Mutations in a minibinder designed against an avian CN hydrolase domain-containing protein

Target sequence: MAAPPDPSVSPAPSAPPAPLVSPAPPVSPEAAGGLVAVAQVTCTADKEHNWRQCSALVRRAAAAGARLVFLPEAFDFIGDSAQHSLALAEPLHGDTVRRYRRLARECDVWLSLGGFHERGEDWDSTGRIYNCHLLLDSSGALVAAYRKLHLFDAALPGAPALSESSFTNPGRELLPPIDTPVGKVRSPAVPECPRVSPSVPKCPQ

Starting binder, 68 residues: GDREIRRVIRRELDILKRAMGFPLDDSDLDKARVEEIRDDDGNIVAFRISVRGHRMLFLLYFDPDDGQ

Predicted structure:
Amino acid sequence: MAAPPDPSVSPAPSAPPAPLVSPAPPVSPEAAGGLVAVAQVTCTADKEHNWRQCSALVRRAAAAGARLVFLPEAFDFIGDSAQHSLALAEPLHGDTVRRYRRLARECDVWLSLGGFHERGEDWDSTGRIYNCHLLLDSSGALVAAYRKLHLFDAALPGAPALSESSFTNPGRELLPPIDTPVGKVRSPAVPECPRVSPSVPKCPQ
Amino acid sequence: GDREIRRVIRRELDILKRAMGFPLDDSDLDKARVEEIRDDDGNIVAFRISVRGHRMLFLLYFDPDDGQ
Repeated sequence: MAAPPDPSVSPAPSAPPAPLVSPAPPVSPEAAGGLVAVAQVTCTADKEHNWRQCSALVRRAAAAGARLVFLPEAFDFIGDSAQHSLALAEPLHGDTVRRYRRLARECDVWLSLGGFHERGEDWDSTGRIYNCHLLLDSSGALVAAYRKLHLFDAALPGAPALSESSFTNPGRELLPPIDTPVGKVRSPAVPECPRVSPSVPKCPQ
Repeated sequence: GDREIRRVIRRELDILKRAMGFPLDDSDLDKARVEEIRDDDGNIVAFRISVRGHRMLFLLYFDPDDGQ
């Protein structure tokens, strides 16, 4: 499963590029399994912007000694409409997954990618995509790609109702948990609500 | 404020609990030890959280131009 790594040349624009982190320094309070990081980002339809924010957080987590970093639902992008999301979606061998596989390898961290807009091989017949949880190991291997069984159709307070099932196919089966250096990781059966911001109530644009 | 930040942290802990199967209840989540991590300008850029031997880092993206 070794796709050629794509060079990651898009560091965060507002900060100097941190050097790639060597093996994580010991983190003093680590007891069992090591450190897990969760990144909080507000993603947009701009895939390059999302990449810069998410990759910067992964590099910071690795520098702090994290062994596994969680990125949120729709880390790749949040489309402006169903049609926009369909146009932006990529296959698992596309540029987005290649970049994150390289990032995982370079930072020597596992990545849980909370929900990727996957254009599956059945795209030509269905015209629909999948909401796919991806797990990358620290060598950059894609060790799990789980198409979620249940879709996000909940109305958010103060926002229009969102119907993922109008453009997304559900998956067909649960996957078993995957062993990682920090414990077993399982894909959620239900997608998580996209993050707009924990502390910023307005939708930035 | 502080109450809203703790609510967000509790929600993130619950999501992580489901993903990794941590046997944490609401009492455990309320007892989470939280350390703020700040950059040189004093902005909070992360929270280090410990609960029942599990150690986590919640990273916040701060865009200096964010306000648009």

The site combines a target strand running from Val36 to Gln40, a hydrophobic patch around Phe70, and a helix bearing Arg60. The binder's third strand pairs with that strand, while its first helix covers the patch and reaches the target's Glu192 and Arg195. All structures and binding outcomes here are model predictions, not measurements. Every mutation is in the binder, and each variant is built on and compared with the best design so far.

Variant 1 changes isoleucine 15 to asparagine, alanine 19 to serine and glycine 53 to aspartate. These helix and loop residues contact the target's Glu192, Phe70 and Arg186, with Gly53 only grazing Ala31. Predicted affinity is essentially unchanged. Ser19 preserves alanine's contacts, the other two make no lasting ones, and the binder's Glu12 loses its salt bridge to the target's Arg195.

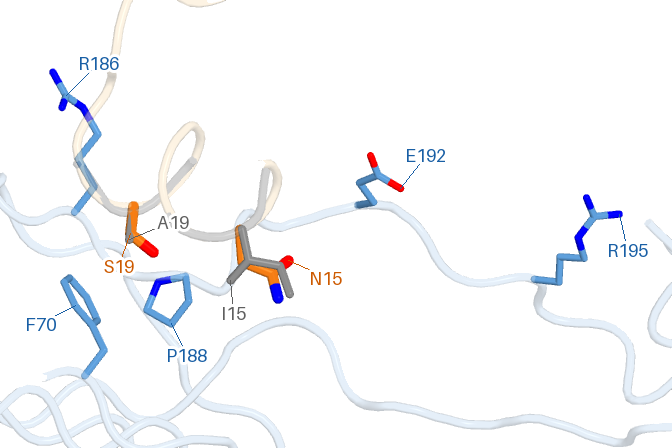
Alanine 19 to serine and isoleucine 15 to asparagine near the target's Phe70, Arg186 and Glu192, with old side chains gray, new ones orange and target residues blue. The close-ups each come from a single predicted structure, whose polar contacts are dashed; some don't hold up in repeat predictions, and the text doesn't count them.

Variant 2 changes leucine 60 to glutamine. The leucine, on the third strand, rests against the target's Gln40 and hydrogen-bonds through its backbone to Arg60. The calculation shows no clear preference. The pose shifts and glutamine makes only light contact, suggesting that leucine's packing contributes little.

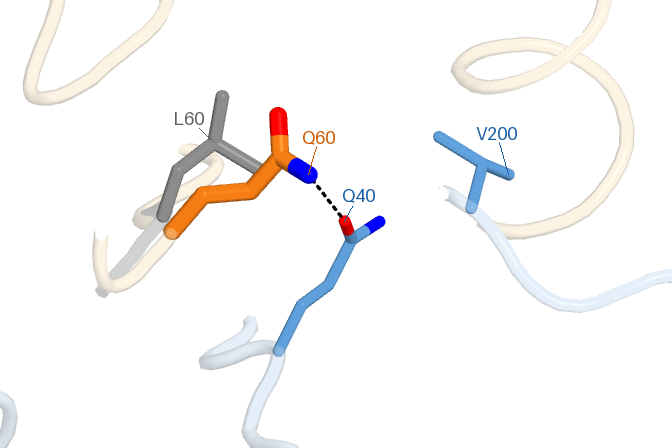
Leucine 60 to glutamine, with the target's Gln40 and Val200.

Variant 3 changes isoleucine 15 to glutamate, valine 45 to lysine and alanine 46 to arginine. Ile15 lies against the target's Glu192; on the second strand, Val45 makes a backbone hydrogen bond to the target's Arg60, which Ala46 brushes. The combination is predicted to weaken binding. Glu15 gains a salt bridge to the target's Arg195, but positions 45, 46 and 60 lose their contacts with Arg60. The two new positive charges may repel that arginine.

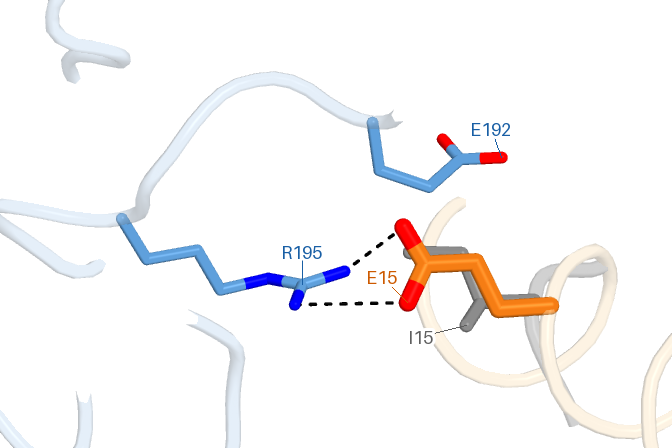
Isoleucine 15 to glutamate, with the target's Glu192 and Arg195.

Variant 4 changes alanine 46 to glutamate, glycine 53 to isoleucine and leucine 57 to tyrosine. The first two scarcely meet the target, whereas Leu57 sits against its Leu35 and Ala37 and pairs with the backbone of Val36 and Val38. Predicted affinity falls. The binder adopts a different pose, with Tyr57 reaching the target's Gln40 and keeping only the Val38 pairing. Tyrosine may fit poorly, although its effect is not isolated.

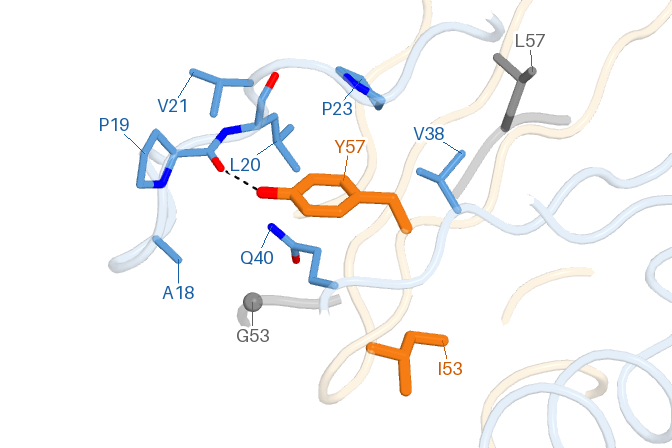
Leucine 57 to tyrosine and glycine 53 to isoleucine, with the old binder overlaid on the new pose and the target's Leu20, Val38 and Gln40.

Variant 5 changes arginine 55 to tyrosine and leucine 59 to tryptophan. Both join the strand pairing, Arg55 with the target's Val36 and Leu59 with Val38 and Gln40; Leu59 also nestles against the target's Leu57, Arg60 and Ala61. The calculation strongly disfavors this pair and yields no reliable pose. Tryptophan is probably too large for the space beside the target helix, though tyrosine may contribute.

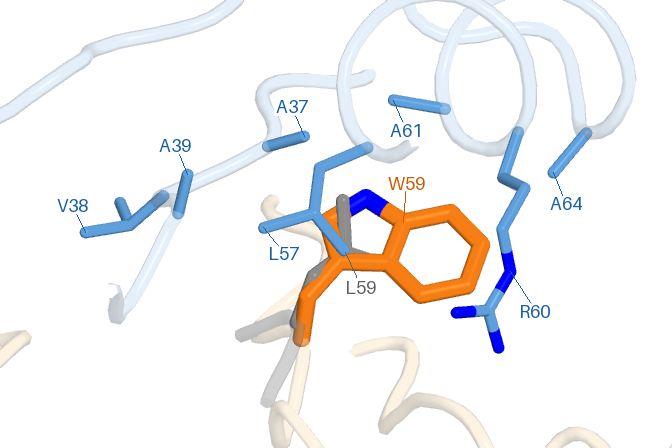
Leucine 59 to tryptophan, with the target's Val38, Leu57, Arg60 and Ala61.

Variant 6 changes alanine 19 to leucine. The alanine touches the target's Phe70 and shares a backbone hydrogen bond with Arg186. Expected affinity stays about level. Leucine retains both contacts and reaches the target's Pro188 in a shifted pose, so there appears to be room here, with little reward for this added bulk.

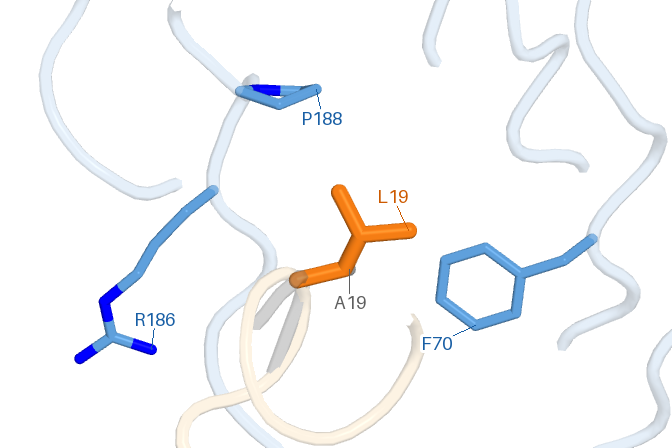
Alanine 19 to leucine, with the target's Phe70, Arg186 and Pro188.

Variant 7 changes arginine 18 to tyrosine, at a helix position in slight contact with the target's Arg186. The mutation is expected to reduce affinity. Tyrosine makes the same slight contact, but the pose shifts and the binder's Glu12 loses its salt bridge. The local contacts do not explain the decline.

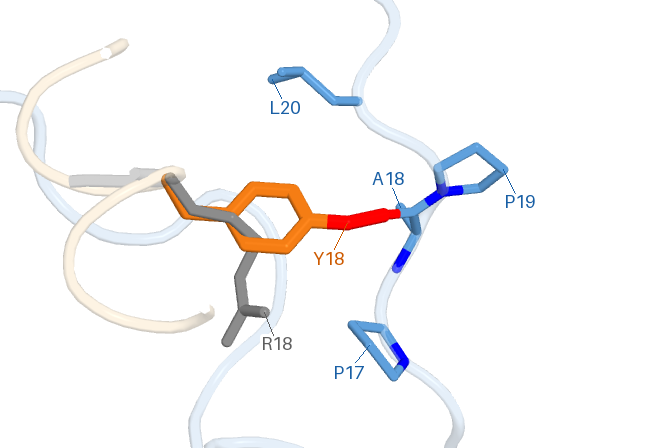
Arginine 18 to tyrosine, with the old binder overlaid on the new pose and the target's Pro17 through Leu20.

Variant 8 changes leucine 60 to histidine, again beside the target's Gln40 and Arg60. Predicted binding hardly moves. Histidine still rests on Gln40 but loses the backbone hydrogen bond as the pose shifts. Like glutamine, it suggests that this position tolerates polar side chains.

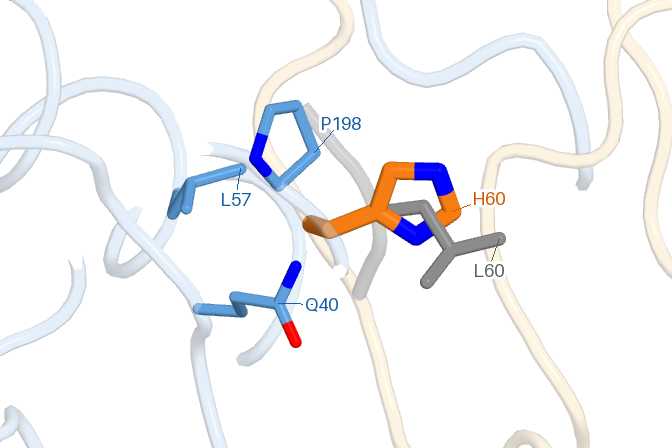
Leucine 60 to histidine, with the old binder overlaid on the new pose and the target's Gln40, Leu57 and Pro198.

Variant 9 changes alanine 19 to methionine and phenylalanine 58 to valine. Ala19 meets the target's Phe70 and Arg186, and Phe58, on the third strand, covers Val38. The pair is predicted to strengthen binding and is carried forward. Met19 extends to the target's His133 and Pro188. Val58 makes little contact, but the binder's Glu12 and Met56 now reach the target's Val38, while its Leu57 leaves the target's Leu35. Either methionine's reach or repacking around the smaller valine could account for the gain.

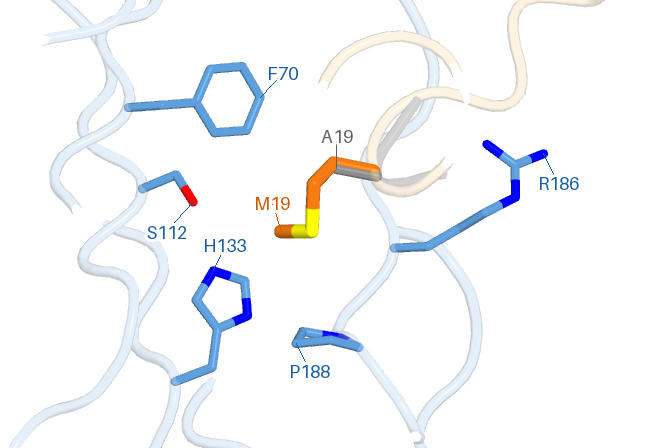
Alanine 19 to methionine, with the target's Phe70, His133, Arg186 and Pro188.

Variant 10 changes methionine 19 to asparagine, valine 45 to glutamate and phenylalanine 62 to threonine. Met19 touches the target's Phe70, His133, Arg186 and Pro188, Val45 adjoins Arg60, and Phe62, in a loop, has no persistent contact. Predicted affinity rises, making this the best design so far. Asn19 gives up His133 but adds a hydrogen bond to the target's Arg186 backbone, Glu45 forms a salt bridge with Arg60, and Thr62 stays clear. Both polar interactions plausibly help, but neither is tested alone.

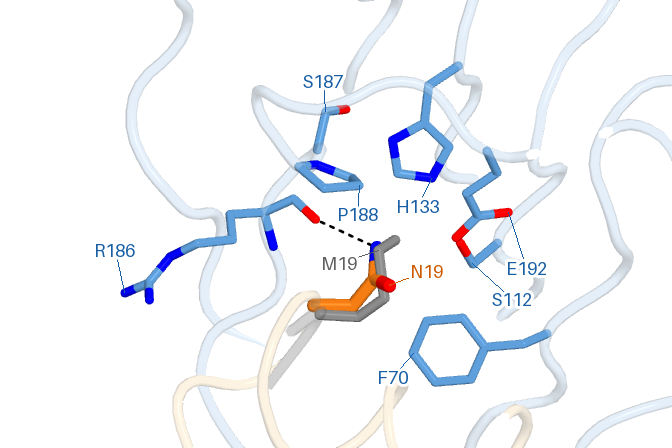
Methionine 19 to asparagine, with the target's Phe70, His133, Arg186 and Pro188.

Variant 11 changes valine 8 to isoleucine, at a helix position now just skimming the target's Gln40. The calculation ranks the two designs about equally. Ile8 reaches the target's Ser199 and the binder's Arg11 hydrogen-bonds to Gln40, but these contacts seem to add little.

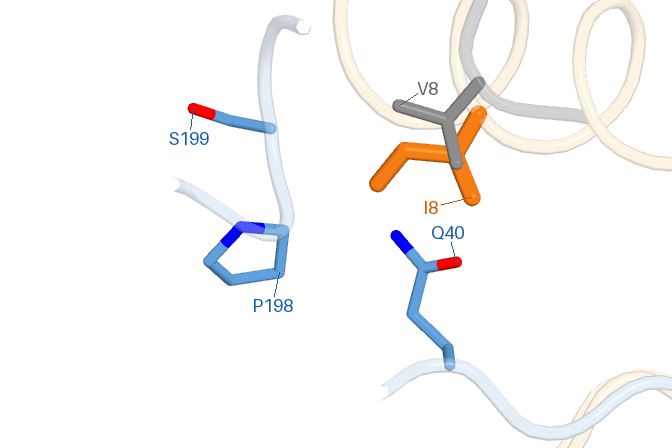
Valine 8 to isoleucine, with the target's Gln40, Pro198 and Ser199.

Variant 12 changes alanine 46 to tryptophan, where the alanine lightly touches the target's Arg60. Predicted affinity falls sharply. Trp46 meets the target's Ala64 and the binder's Leu16 gains packing, but its Met20, Met56 and Leu60 lose contacts with the target's Val36, Val38 and Arg60, respectively. The large ring may wedge the binder out of its fit.

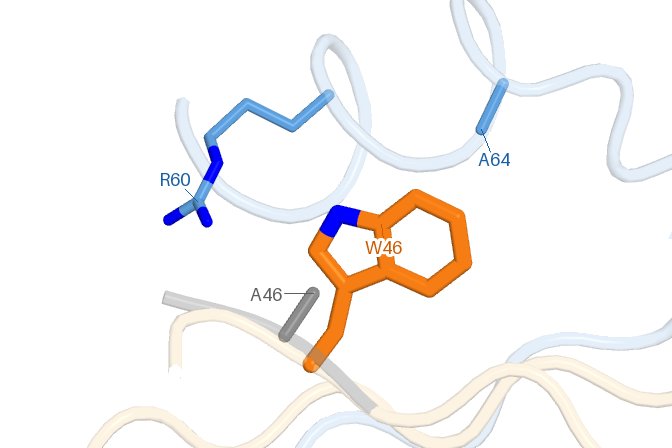
Alanine 46 to tryptophan, with the target's Arg60 and Ala64.

Variant 13 changes methionine 56 to isoleucine, replacing a third-strand side chain that lies on the target's Val38. This is expected to enhance affinity, and it is retained. Ile56 only brushes the target's Leu35 and Val36, but the binder's Leu16 settles onto Val38 and Phe70, and its Arg18 forms a salt bridge with the target's Glu192. The benefit is probably indirect: isoleucine suits a strand and may leave room for the helix.

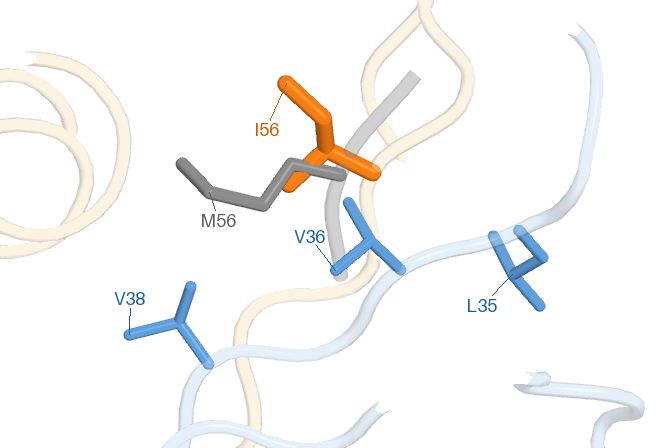
Methionine 56 to isoleucine, with the target's Leu35, Val36 and Val38.

Variant 14 changes methionine 20 to leucine and tyrosine 61 to phenylalanine. Met20, in the helix, fills a pocket formed by the target's Leu68, Phe70, Val182, Gly183 and Val185; Tyr61, in a loop, lies against its Gln53 and Leu57. The calculation disfavors the change. Phe61 keeps tyrosine's packing, whereas Leu20 misses Leu68 and Gly183, and the binder's Ile15 leaves Phe70. Leucine's shorter reach is the likelier cause, though the lost hydroxyl cannot be excluded.

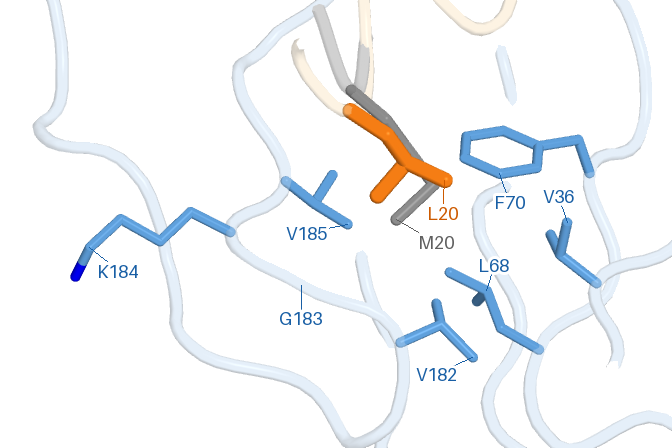
Methionine 20 to leucine, with the target's Leu68, Phe70, Val182, Gly183 and Val185.

Variant 15 changes glutamate 12 to histidine. This helix glutamate rests on the target's Gln40 and forms a salt bridge with Arg195. Predicted affinity holds steady, and the mutation is not kept. Histidine packs against the target's Val38 and Gln40 and hydrogen-bonds to the latter, perhaps offsetting the lost bridge.

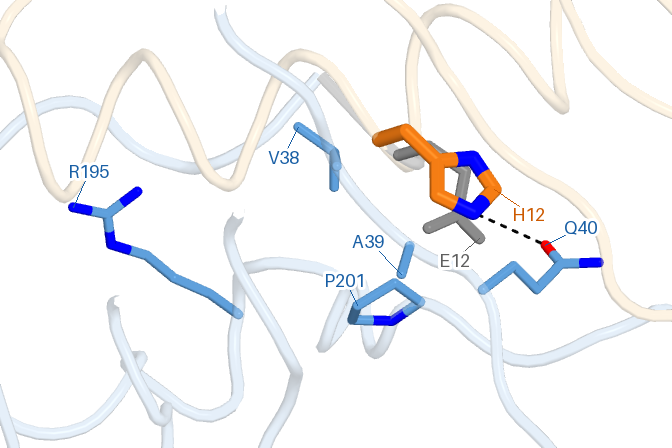
Glutamate 12 to histidine, with the target's Val38, Gln40 and Arg195.

Variant 13 is the best overall, with a confidently modelled interface and predicted binding far stronger than at the start. It carries Asn19, Glu45, Ile56, Val58 and Thr62.

Final sequence: GDREIRRVIRRELDILKRNMGFPLDDSDLDKARVEEIRDDDGNIEAFRISVRGHRILVLLYTDPDDGQ

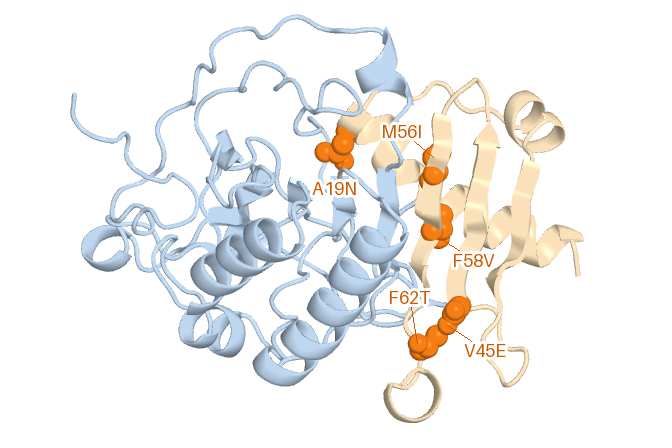
The final complex, with the target pale blue, the binder pale orange and side chains that differ from the start as orange spheres.

The predictions favor a binder that pairs with the target's Val36 to Gln40 strand through positions 55, 57 and 59, keeping leucines at 57 and 59 and branched side chains at 56 and 58. In the binder's helix, hydrophobic Ile15, Leu16 and a long Met20 cover the patch around the target's Phe70. Polar partners line the edges: binder Asn19 for the target's Arg186 backbone, Arg18 for Glu192, and Glu45 for Arg60, although that last salt bridge does not persist in the final model. Binder positions 8, 12 and 60 tolerate the substitutions tried. The predictions disfavor tryptophan at 46 and tyrosine at 18 and, on evidence from combined mutations, large aromatics at 55, 57 and 59, leucine at 20, and positive charges facing the target's Arg60.